# Reshaping a minibinder's interface with a bacterial DUF2293 protein

The starting design is a 90-residue helical minibinder that rests against the strands and loops of its target, a bacterial DUF2293 domain-containing protein.

Target sequence: MAGSNPPDLVAIIAIKDWTCASCGETGDILKMEDAGPLCLGCADLGHLEFLPAGDAALTRRAKKASGLSAVVVRWSRSRKRYERQGILAEPEAIEQAEQQCLSDAEARARRRERDQERRADEDLAFQADFATAILAQFPRCPAGRAESIARHAGTRGSGRVGRSASGRALDPEAVCLAVAASVRHEDTDYDELLMSGVDRHAARDRVYDTVEMVLTSWRK

Starting binder: GISKEEKVKKPRMVKEFREKAKEFKGEGRGEVAMMFMQGFLNSDNEDMAGMFFFAAVEKAKKLGLSKEELEEIYEKALEIYKEVKREVEQ

Modelled complex:
């Protein structure tokens, strides 16, 4: 790659009704590809959280700490251009960045702790069921990993594999897809490939055997 | 609603666009061309067309294409779009 400064991935806040070219679902934010718009789940960005623009130090630190990130833009009809609204970044990177920004501001830490407790309560029952389903299909998956996967699957509702068609969220194929996605992001070079400019399909192909090897090892 | 063009003509045109996209030499250039052609195909939906054009430009930036290279891809993609549209509408 000739450039040493990799460009950001970009996602778009949807302004009208749309459907994902891969799964037919919809969402608030999409990733445009040549086949059409994709929901964050199908674009392999579904585990990321949106951090609104406003605090430049927070945004910079979160982006730096995140292994995979994207810039979020929205079309401005009045200015006739796409304008930055924030970023998608890993939840852990955002938390780390918040801690760094609050090293001198105790009041913000207390407010965030209260909000974090509230969010954690909302999906605990679903997360427990999902983690149990993961371990039933993948007995050798570490319990902490299964809990982490379940937490990401249960945190936000729309567009994610684990939450599509809520009556089928725990079917074995949906569980397998969620586990495979976690392995792809955490146990391979996939995120680095995406951030370096390799297109999503090529990146998935390059890491396919590694993902299958991990999944097979967790099945027994 | 879905226009007659979307329901009957779009799948045929997209297939032809993918065949013609293979004529673009260089990693990712066919994808940029495809995004332009999808934008032209969706010109009756300004938001969708705009998203395709924006995505094409963003992909070109990732590929390190010069402004001149991007303009050449755009122009060739437009010519392909016009040719395929004429052929489908015969």
């Amino acid at each position: 790659m000739a450039g040493s400064n990799p460009p950001d991935l970009v996602a778009i806040i949807a302004i009208k009704d749309w459907t994902c070219a891969s799964c037919g679902e919809t969402g608030d934010i999409l990733k445009m590809e040549d086949a059409g718009p994709l929901c964050l789940g199908c674009a392999d960005l579904g585990h990321l959280e949106f951090l609104p623009a406003g605090d430049a130090a927070l945004t910079r630190r979160a982006k730096k700490a995140s292994g995979l990130s994207a810039v979020v833009v929205r079309w401005s009809r009045s200015r006739k251009r796409y304008e930055r609204q924030g970023i998608l970044a890993e939840p852990e990177a955002i938390e780390q960045a918040e801690q760094q920004c609050l090293s001198d501001a105790e009041a913000r830490a207390r407010r965030r702790e209260r909000d974090q407790e509230r969010r954690a309560d909302e999906d605990l029952a679903f997360q427990a069921d999902f983690a149990t389903a993961i371990l039933a299909q993948f007995p050798r998956c570490p319990a902490g990993r299964a809990e982490s996967i379940a937490r990401h699957a249960g945190t936000r509702g729309s567009g994610r594999v684990g939450r599509s068609a809520s009556g089928r969220a725990l079917d074995p194929e949906a569980v397998c897809l969620a586990v495979a996605a976690s392995v792809r992001h955490e146990d391979t070079d996939y995120d680095e490939l995406l951030m370096s400019g390799v297109d999503r399909h090529a990146a998935r192909d390059r890491v396919y055997d590694t993902v299958e090897m991990v999944l097979t090892s967790w099945r027994k | 609603g879905i226009s007659k063009e979307e329901k009957v003509k779009k799948p045929r045109m997209v297939k032809e666009f993918r065949e013609k996209a293979k004529e673009f030499k260089g990693e990712g250039r066919g994808e940029v061309a495809m995004m332009f052609m999808q934008g032209f195909l969706n010109s009756d939906n300004e938001d969708m067309a705009g998203m395709f054009f924006f995505a094409a430009v963003e992909k070109a930036k990732k590929l390190g294409l010069s402004k001149e290279e991007l303009e050449e891809i755009y122009e060739k993609a437009l010519e392909i779009y016009k040719e395929v549209k004429r052929e489908v509408e015969q």

Every structure here is computed, and every effect reflects a prediction model's scoring of the interface rather than a measurement.

The binder's helix 3 supplies most of the contacts, laying M51, F52, F54 and A55 across a hydrophobic patch that includes the target's V10, I12, L30, M32, V73 and Y82. Near one end of this helix, D47 forms salt bridges with target K16 and R77, while near the other, K62 leans on target P7. Helix 2 and R18 of helix 1 gather around the target's acidic loop residue D34. Each step alters the template, meaning the best design so far.

1. What happens with E31→R, F52→L, F54→W and K62→Y together? The variant is predicted to bind far more weakly and has no reliable placement on the target. In the template, F52 covers target M32 and G36, and F54 nestles among V10, I12, V73 and Y82. Resizing both may spoil the fit, though the four substitutions cannot be separated here.

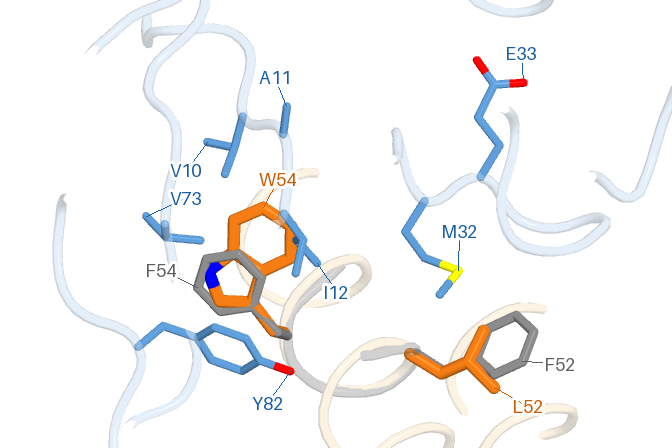
F54→W and F52→L overlaid on the template's pose near target V10, I12, M32 and Y82, with old side chains gray, new ones orange and target residues blue. Each close-up shows one of several predicted models, with close polar atoms joined by dashes; some don't hold up in repeat predictions, and the text doesn't count them.

2. How does A55→Q fare in helix 3? It is predicted to impair binding severely. The small alanine sits against target M32, and with glutamine the model finds no convincing pose. A longer, polar side chain probably lacks room against this nonpolar surface.

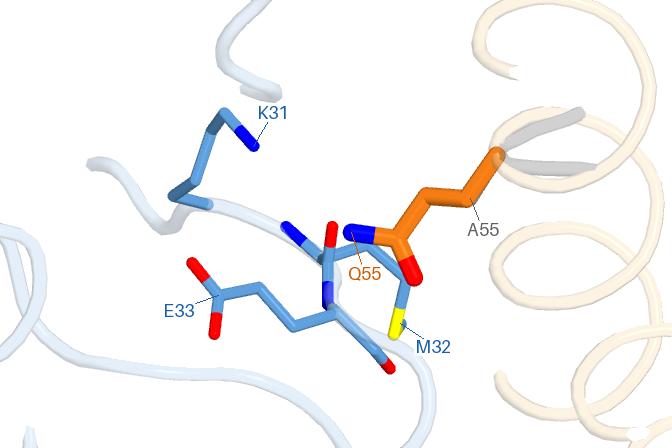
A55→Q overlaid on the template's pose, beside target K31, M32 and E33.

3. What about Q38→R, D47→V, M48→I and G50→L? This set is far inferior by the score, and its docking is uncertain. It replaces Q38, which hydrogen-bonds to the backbone of target D34, along with the salt-bridging D47 and the methionine resting on target P37. Leucine also adds bulk where G50 just grazes target Y82. Any of these could contribute.

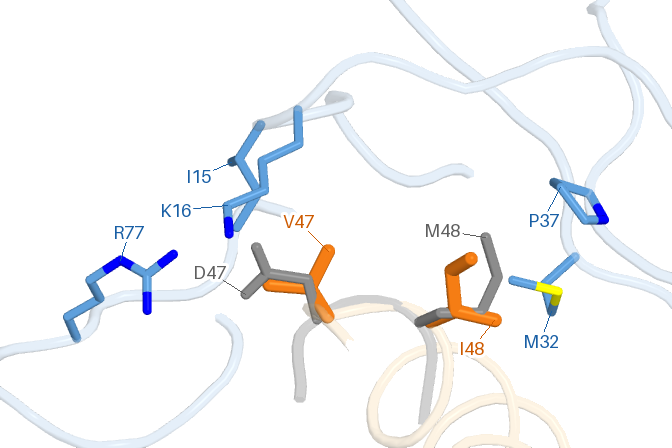
D47→V and M48→I superimposed on the template's pose near target I15, K16, P37 and R77.

4. What comes of pairing G39→A with D47→F? Predicted binding is much weaker, with no dependable pose. G39, in helix 2, has no regular partner on the target, whereas D47 lies against target I15 and pairs with K16 and R77. A bulky, uncharged ring may suit that basic site poorly, although alanine could also disturb the binder's own packing.

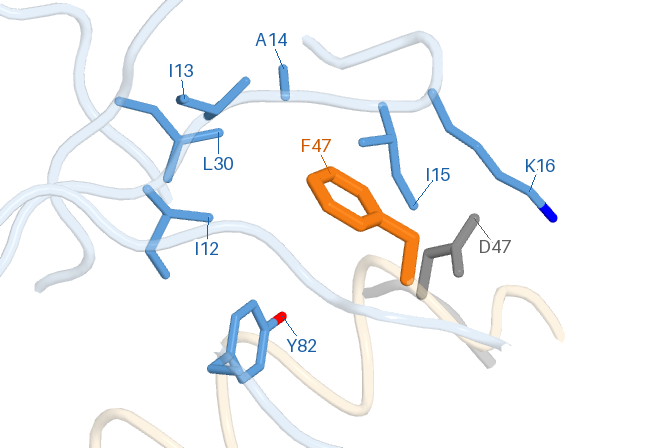
D47→F with target I15, K16, L30 and Y82.

5. How do D47→P and F52→G compare with the template? They are greatly inferior by the score and leave the binder's position unresolved. Proline gives up the salt bridges to target K16 and R77, and glycine removes the ring covering target M32. Both can also alter a helix's backbone, so packing and helix shape are each plausible causes.

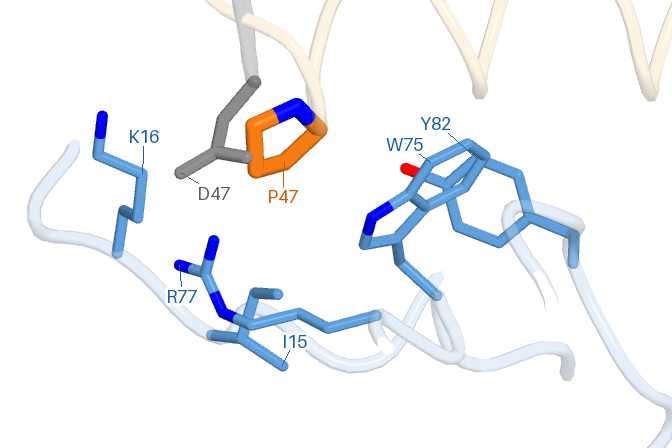
D47→P among target I15, K16, W75 and R77.

6. What do E58→K and K62→I do farther along helix 3? The pair is predicted to impair binding. In the template, E58 brushes target V10 and K62 lies against P7. The variant has no trustworthy pose, and those modest contacts do not clearly explain the loss.

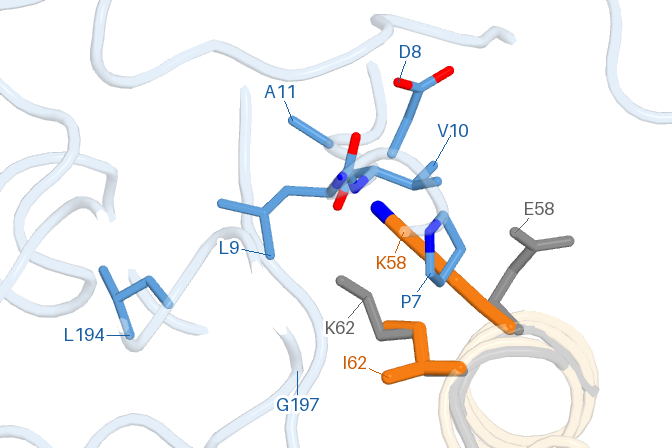
K62→I and E58→K laid onto the template's pose near target P7, D8, V10 and L194.

7. What follows from E31→Q and N45→D? The design is predicted to bind more tightly and becomes the template. E31, in helix 2, holds a negative charge near target D34 and D199, which the neutral glutamine only skims. Loop residue 45, previously without a steady contact, gains a salt bridge to target K16. Both changes make electrostatic sense, but neither can be credited alone.

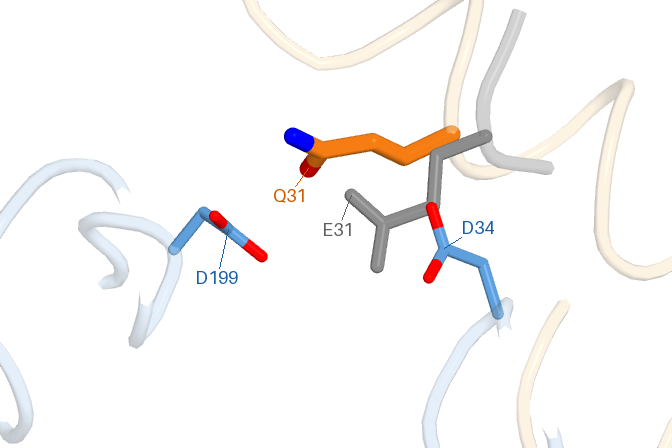
E31→Q beside target D34 and D199.

8. What is the effect of F54→D alone? It is predicted to impair binding greatly, and the complex no longer takes a well-defined shape. The phenylalanine fits against target V10, I12, V73 and Y82. Aspartate would leave much of that hydrophobic surface uncovered and bring a charge that is costly to bury, which probably explains the drop.

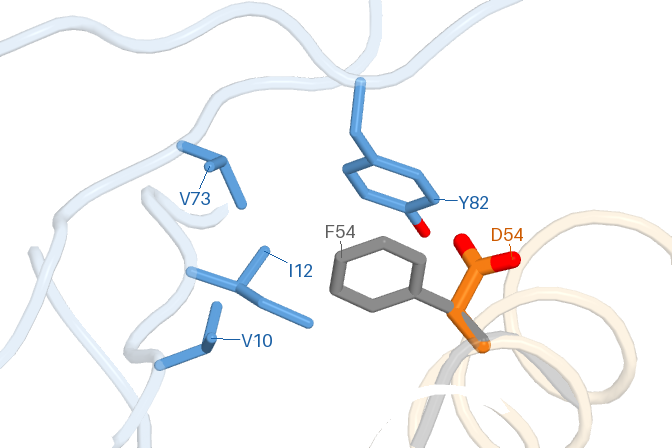
F54→D overlaid on the template's pose among target V10, I12, V73 and Y82.

9. Where do D45→N, F52→R, F54→I and K59→I lead? The result is far inferior by the score and cannot be placed reliably. The new salt bridge to target K16 loses its acid, and K59's faint contact with target D199 is put at risk. Removing both aromatic rings from the hydrophobic patch seems a likelier cause, though this step does not isolate it.

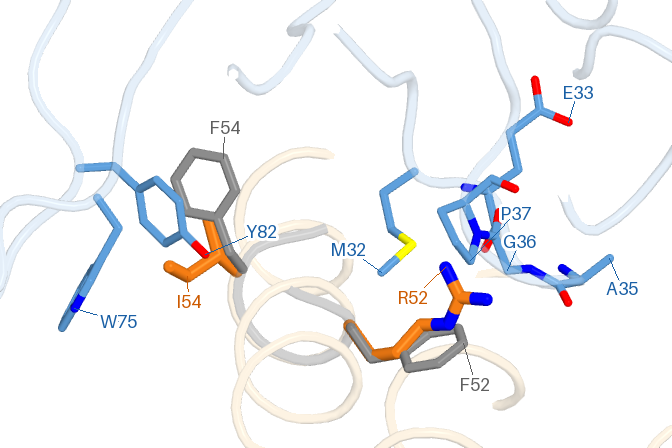
F54→I and F52→R superimposed on the template's pose near target M32, G36, W75 and Y82.

10. How does the binder respond to M48→W and K59→G? It is predicted to bind more weakly. Tryptophan keeps methionine's contact with target P37 and adds K16 and W18, while glycine no longer reaches D199. Elsewhere, binder M51 loses its packing against target I12 and L30, and binder R18 its salt bridge to D34. The larger ring may gain contacts at the edge by shifting the center, or glycine may loosen the helix.

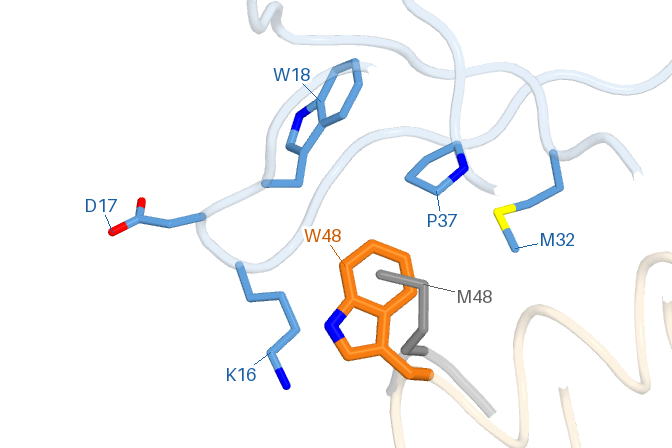
M48→W beside target K16, W18 and P37.

11. What does R18→Q do in helix 1? This substitution is predicted to improve binding and is carried forward. Arginine forms a salt bridge with target D34, whereas glutamine makes no lasting contact. The contacts do not explain the gain, but that bridge is evidently dispensable in the model.

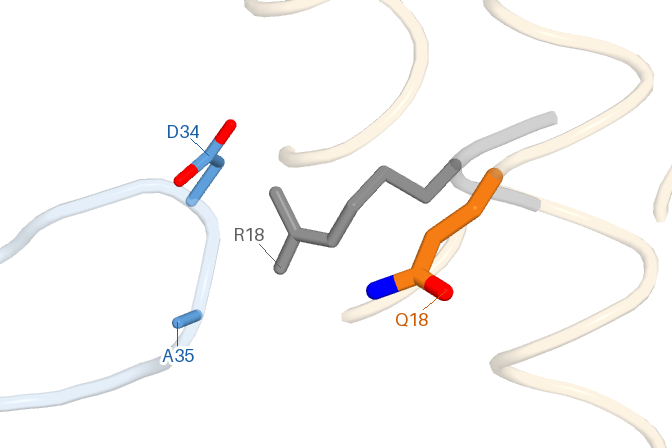
R18→Q near target D34 and A35.

12. And E46→K with M51→V? Binding is predicted to be much weaker, with no settled pose. E46 has no steady target partner, but M51 stretches across target I12, L30 and M32. Short, branched valine probably cannot span them and is less suited to a helix, though the charge reversal at 46 may also matter.

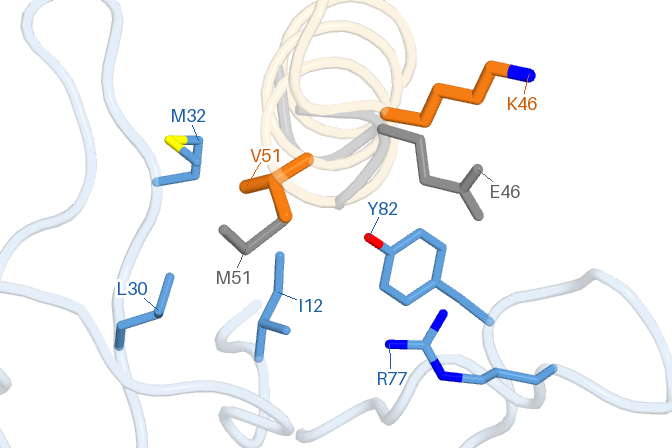
M51→V and E46→K laid onto the template's pose near target I12, L30, M32 and R77.

13. What results from Q31→E, D47→N, E58→Q and K62→R? The combination is superior by the score and becomes the template. R62 keeps lysine's packing and backbone hydrogen bond at target P7, then adds packing on L9 and a hydrogen bond to the backbone of L194. Q58 rests on target V10 as glutamate did. N47 lies against target I15 and K16 without the former salt bridges, and E31 trades a hydrogen bond to target D199 for packing on D34, close to both acids. Arginine's wider reach may outweigh the apparent electrostatic costs, but it is not tested alone.

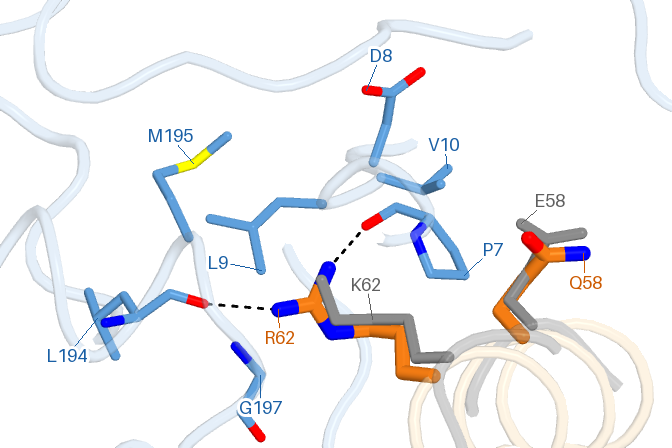
K62→R and E58→Q with target P7, L9, V10 and L194.

14. How do E31→Y, D45→A, F52→R and R62→M play out? They are predicted to impair binding sharply, and no credible pose emerges. Methionine cannot reproduce R62's hydrogen bonds to the backbone of target P7 and L194, and arginine at 52 would again put a charge against M32. D45 only grazes target K16 in this template, so its loss may matter less.

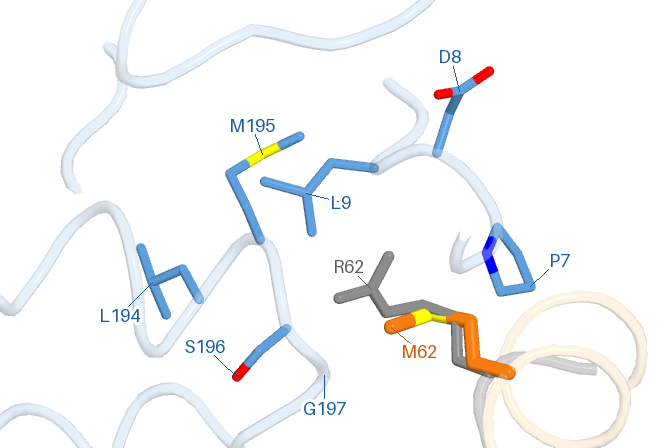
R62→M overlaid on the template's pose near target P7, L9 and L194.

15. What does F52→L do by itself? The variant is predicted to bind far more weakly, and its placement becomes uncertain. Leucine is still hydrophobic, so the surface at target M32 and G36 seems to need the size or flat face of phenylalanine. This substitution could also account for much of the loss in step 1, although the template differs.

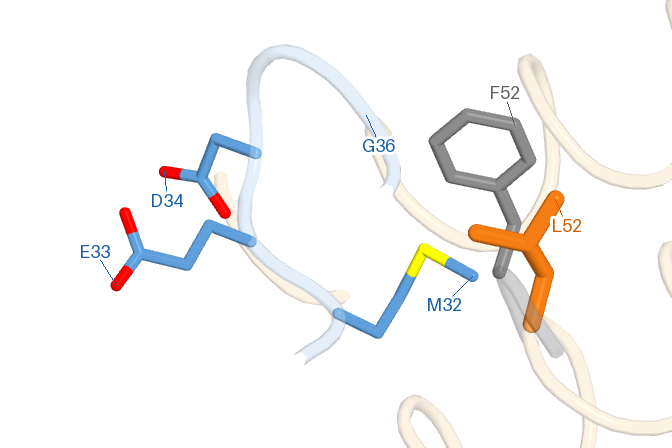
F52→L beside target M32, E33, D34 and G36.

16. What happens with N47→D, M48→E, V57→Y and Y74→F? The design is far inferior by the score. D47 regains its salt bridges to target K16 and R77, but E48 loses methionine's packing on P37. Binder positions 57 and 74, the latter in helix 4, have no steady target contact before or after. The lost nonpolar contact is a plausible cause, as is altered packing within the binder.

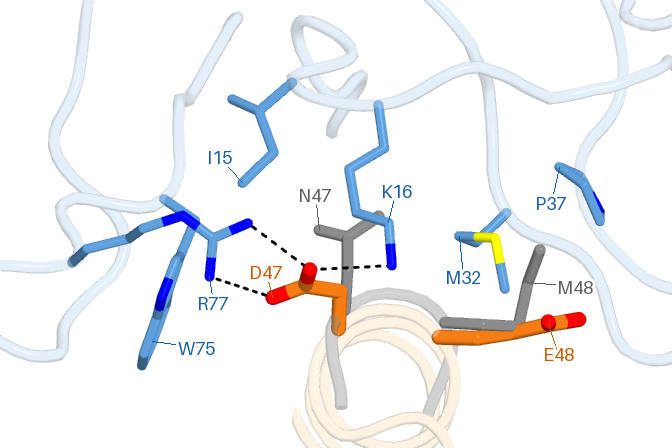
N47→D and M48→E near target K16, P37 and R77.

The best design overall comes from step 13 and is predicted to bind far more tightly than the start. It carries R18→Q, N45→D, D47→N, E58→Q and K62→R, with position 31 back to glutamate. Its interface is confidently modelled and includes a salt bridge from binder K59 to target D199.

Final binder: GISKEEKVKKPRMVKEFQEKAKEFKGEGRGEVAMMFMQGFLNSDDENMAGMFFFAAVQKAKRLGLSKEELEEIYEKALEIYKEVKREVEQ

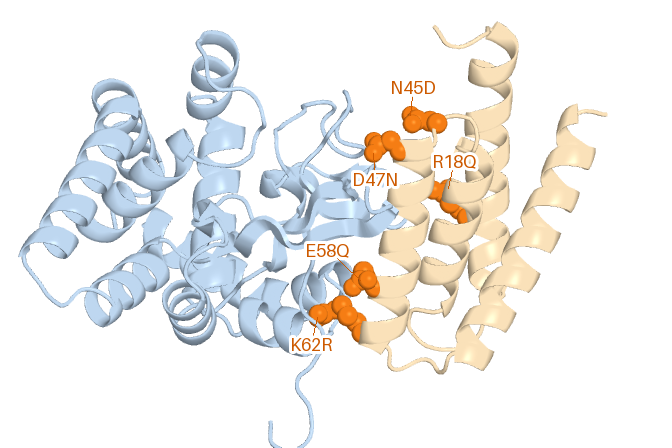
The whole final complex, with the target pale blue, the binder pale orange and side chains that differ from the start as orange spheres.

Against this target, the predictions favor a closely fitted hydrophobic face on helix 3. That means phenylalanine at 52 over target M32 and G36, phenylalanine at 54 against V10, I12, V73 and Y82, and a small alanine at 55. Single substitutions support these three, while combined ones suggest keeping methionine at 48 and 51.

Around that core, the favored design has arginine at 62 reaching the target's backbone, asparagine at 47 beside target K16, and helix 2's M34, M35 and Q38 against target D34. Salt bridges from binder positions 18 and 47 appear optional. The predictions argue against putting charge into the hydrophobic patch, shrinking its aromatic side chains, or placing a long polar residue at 55.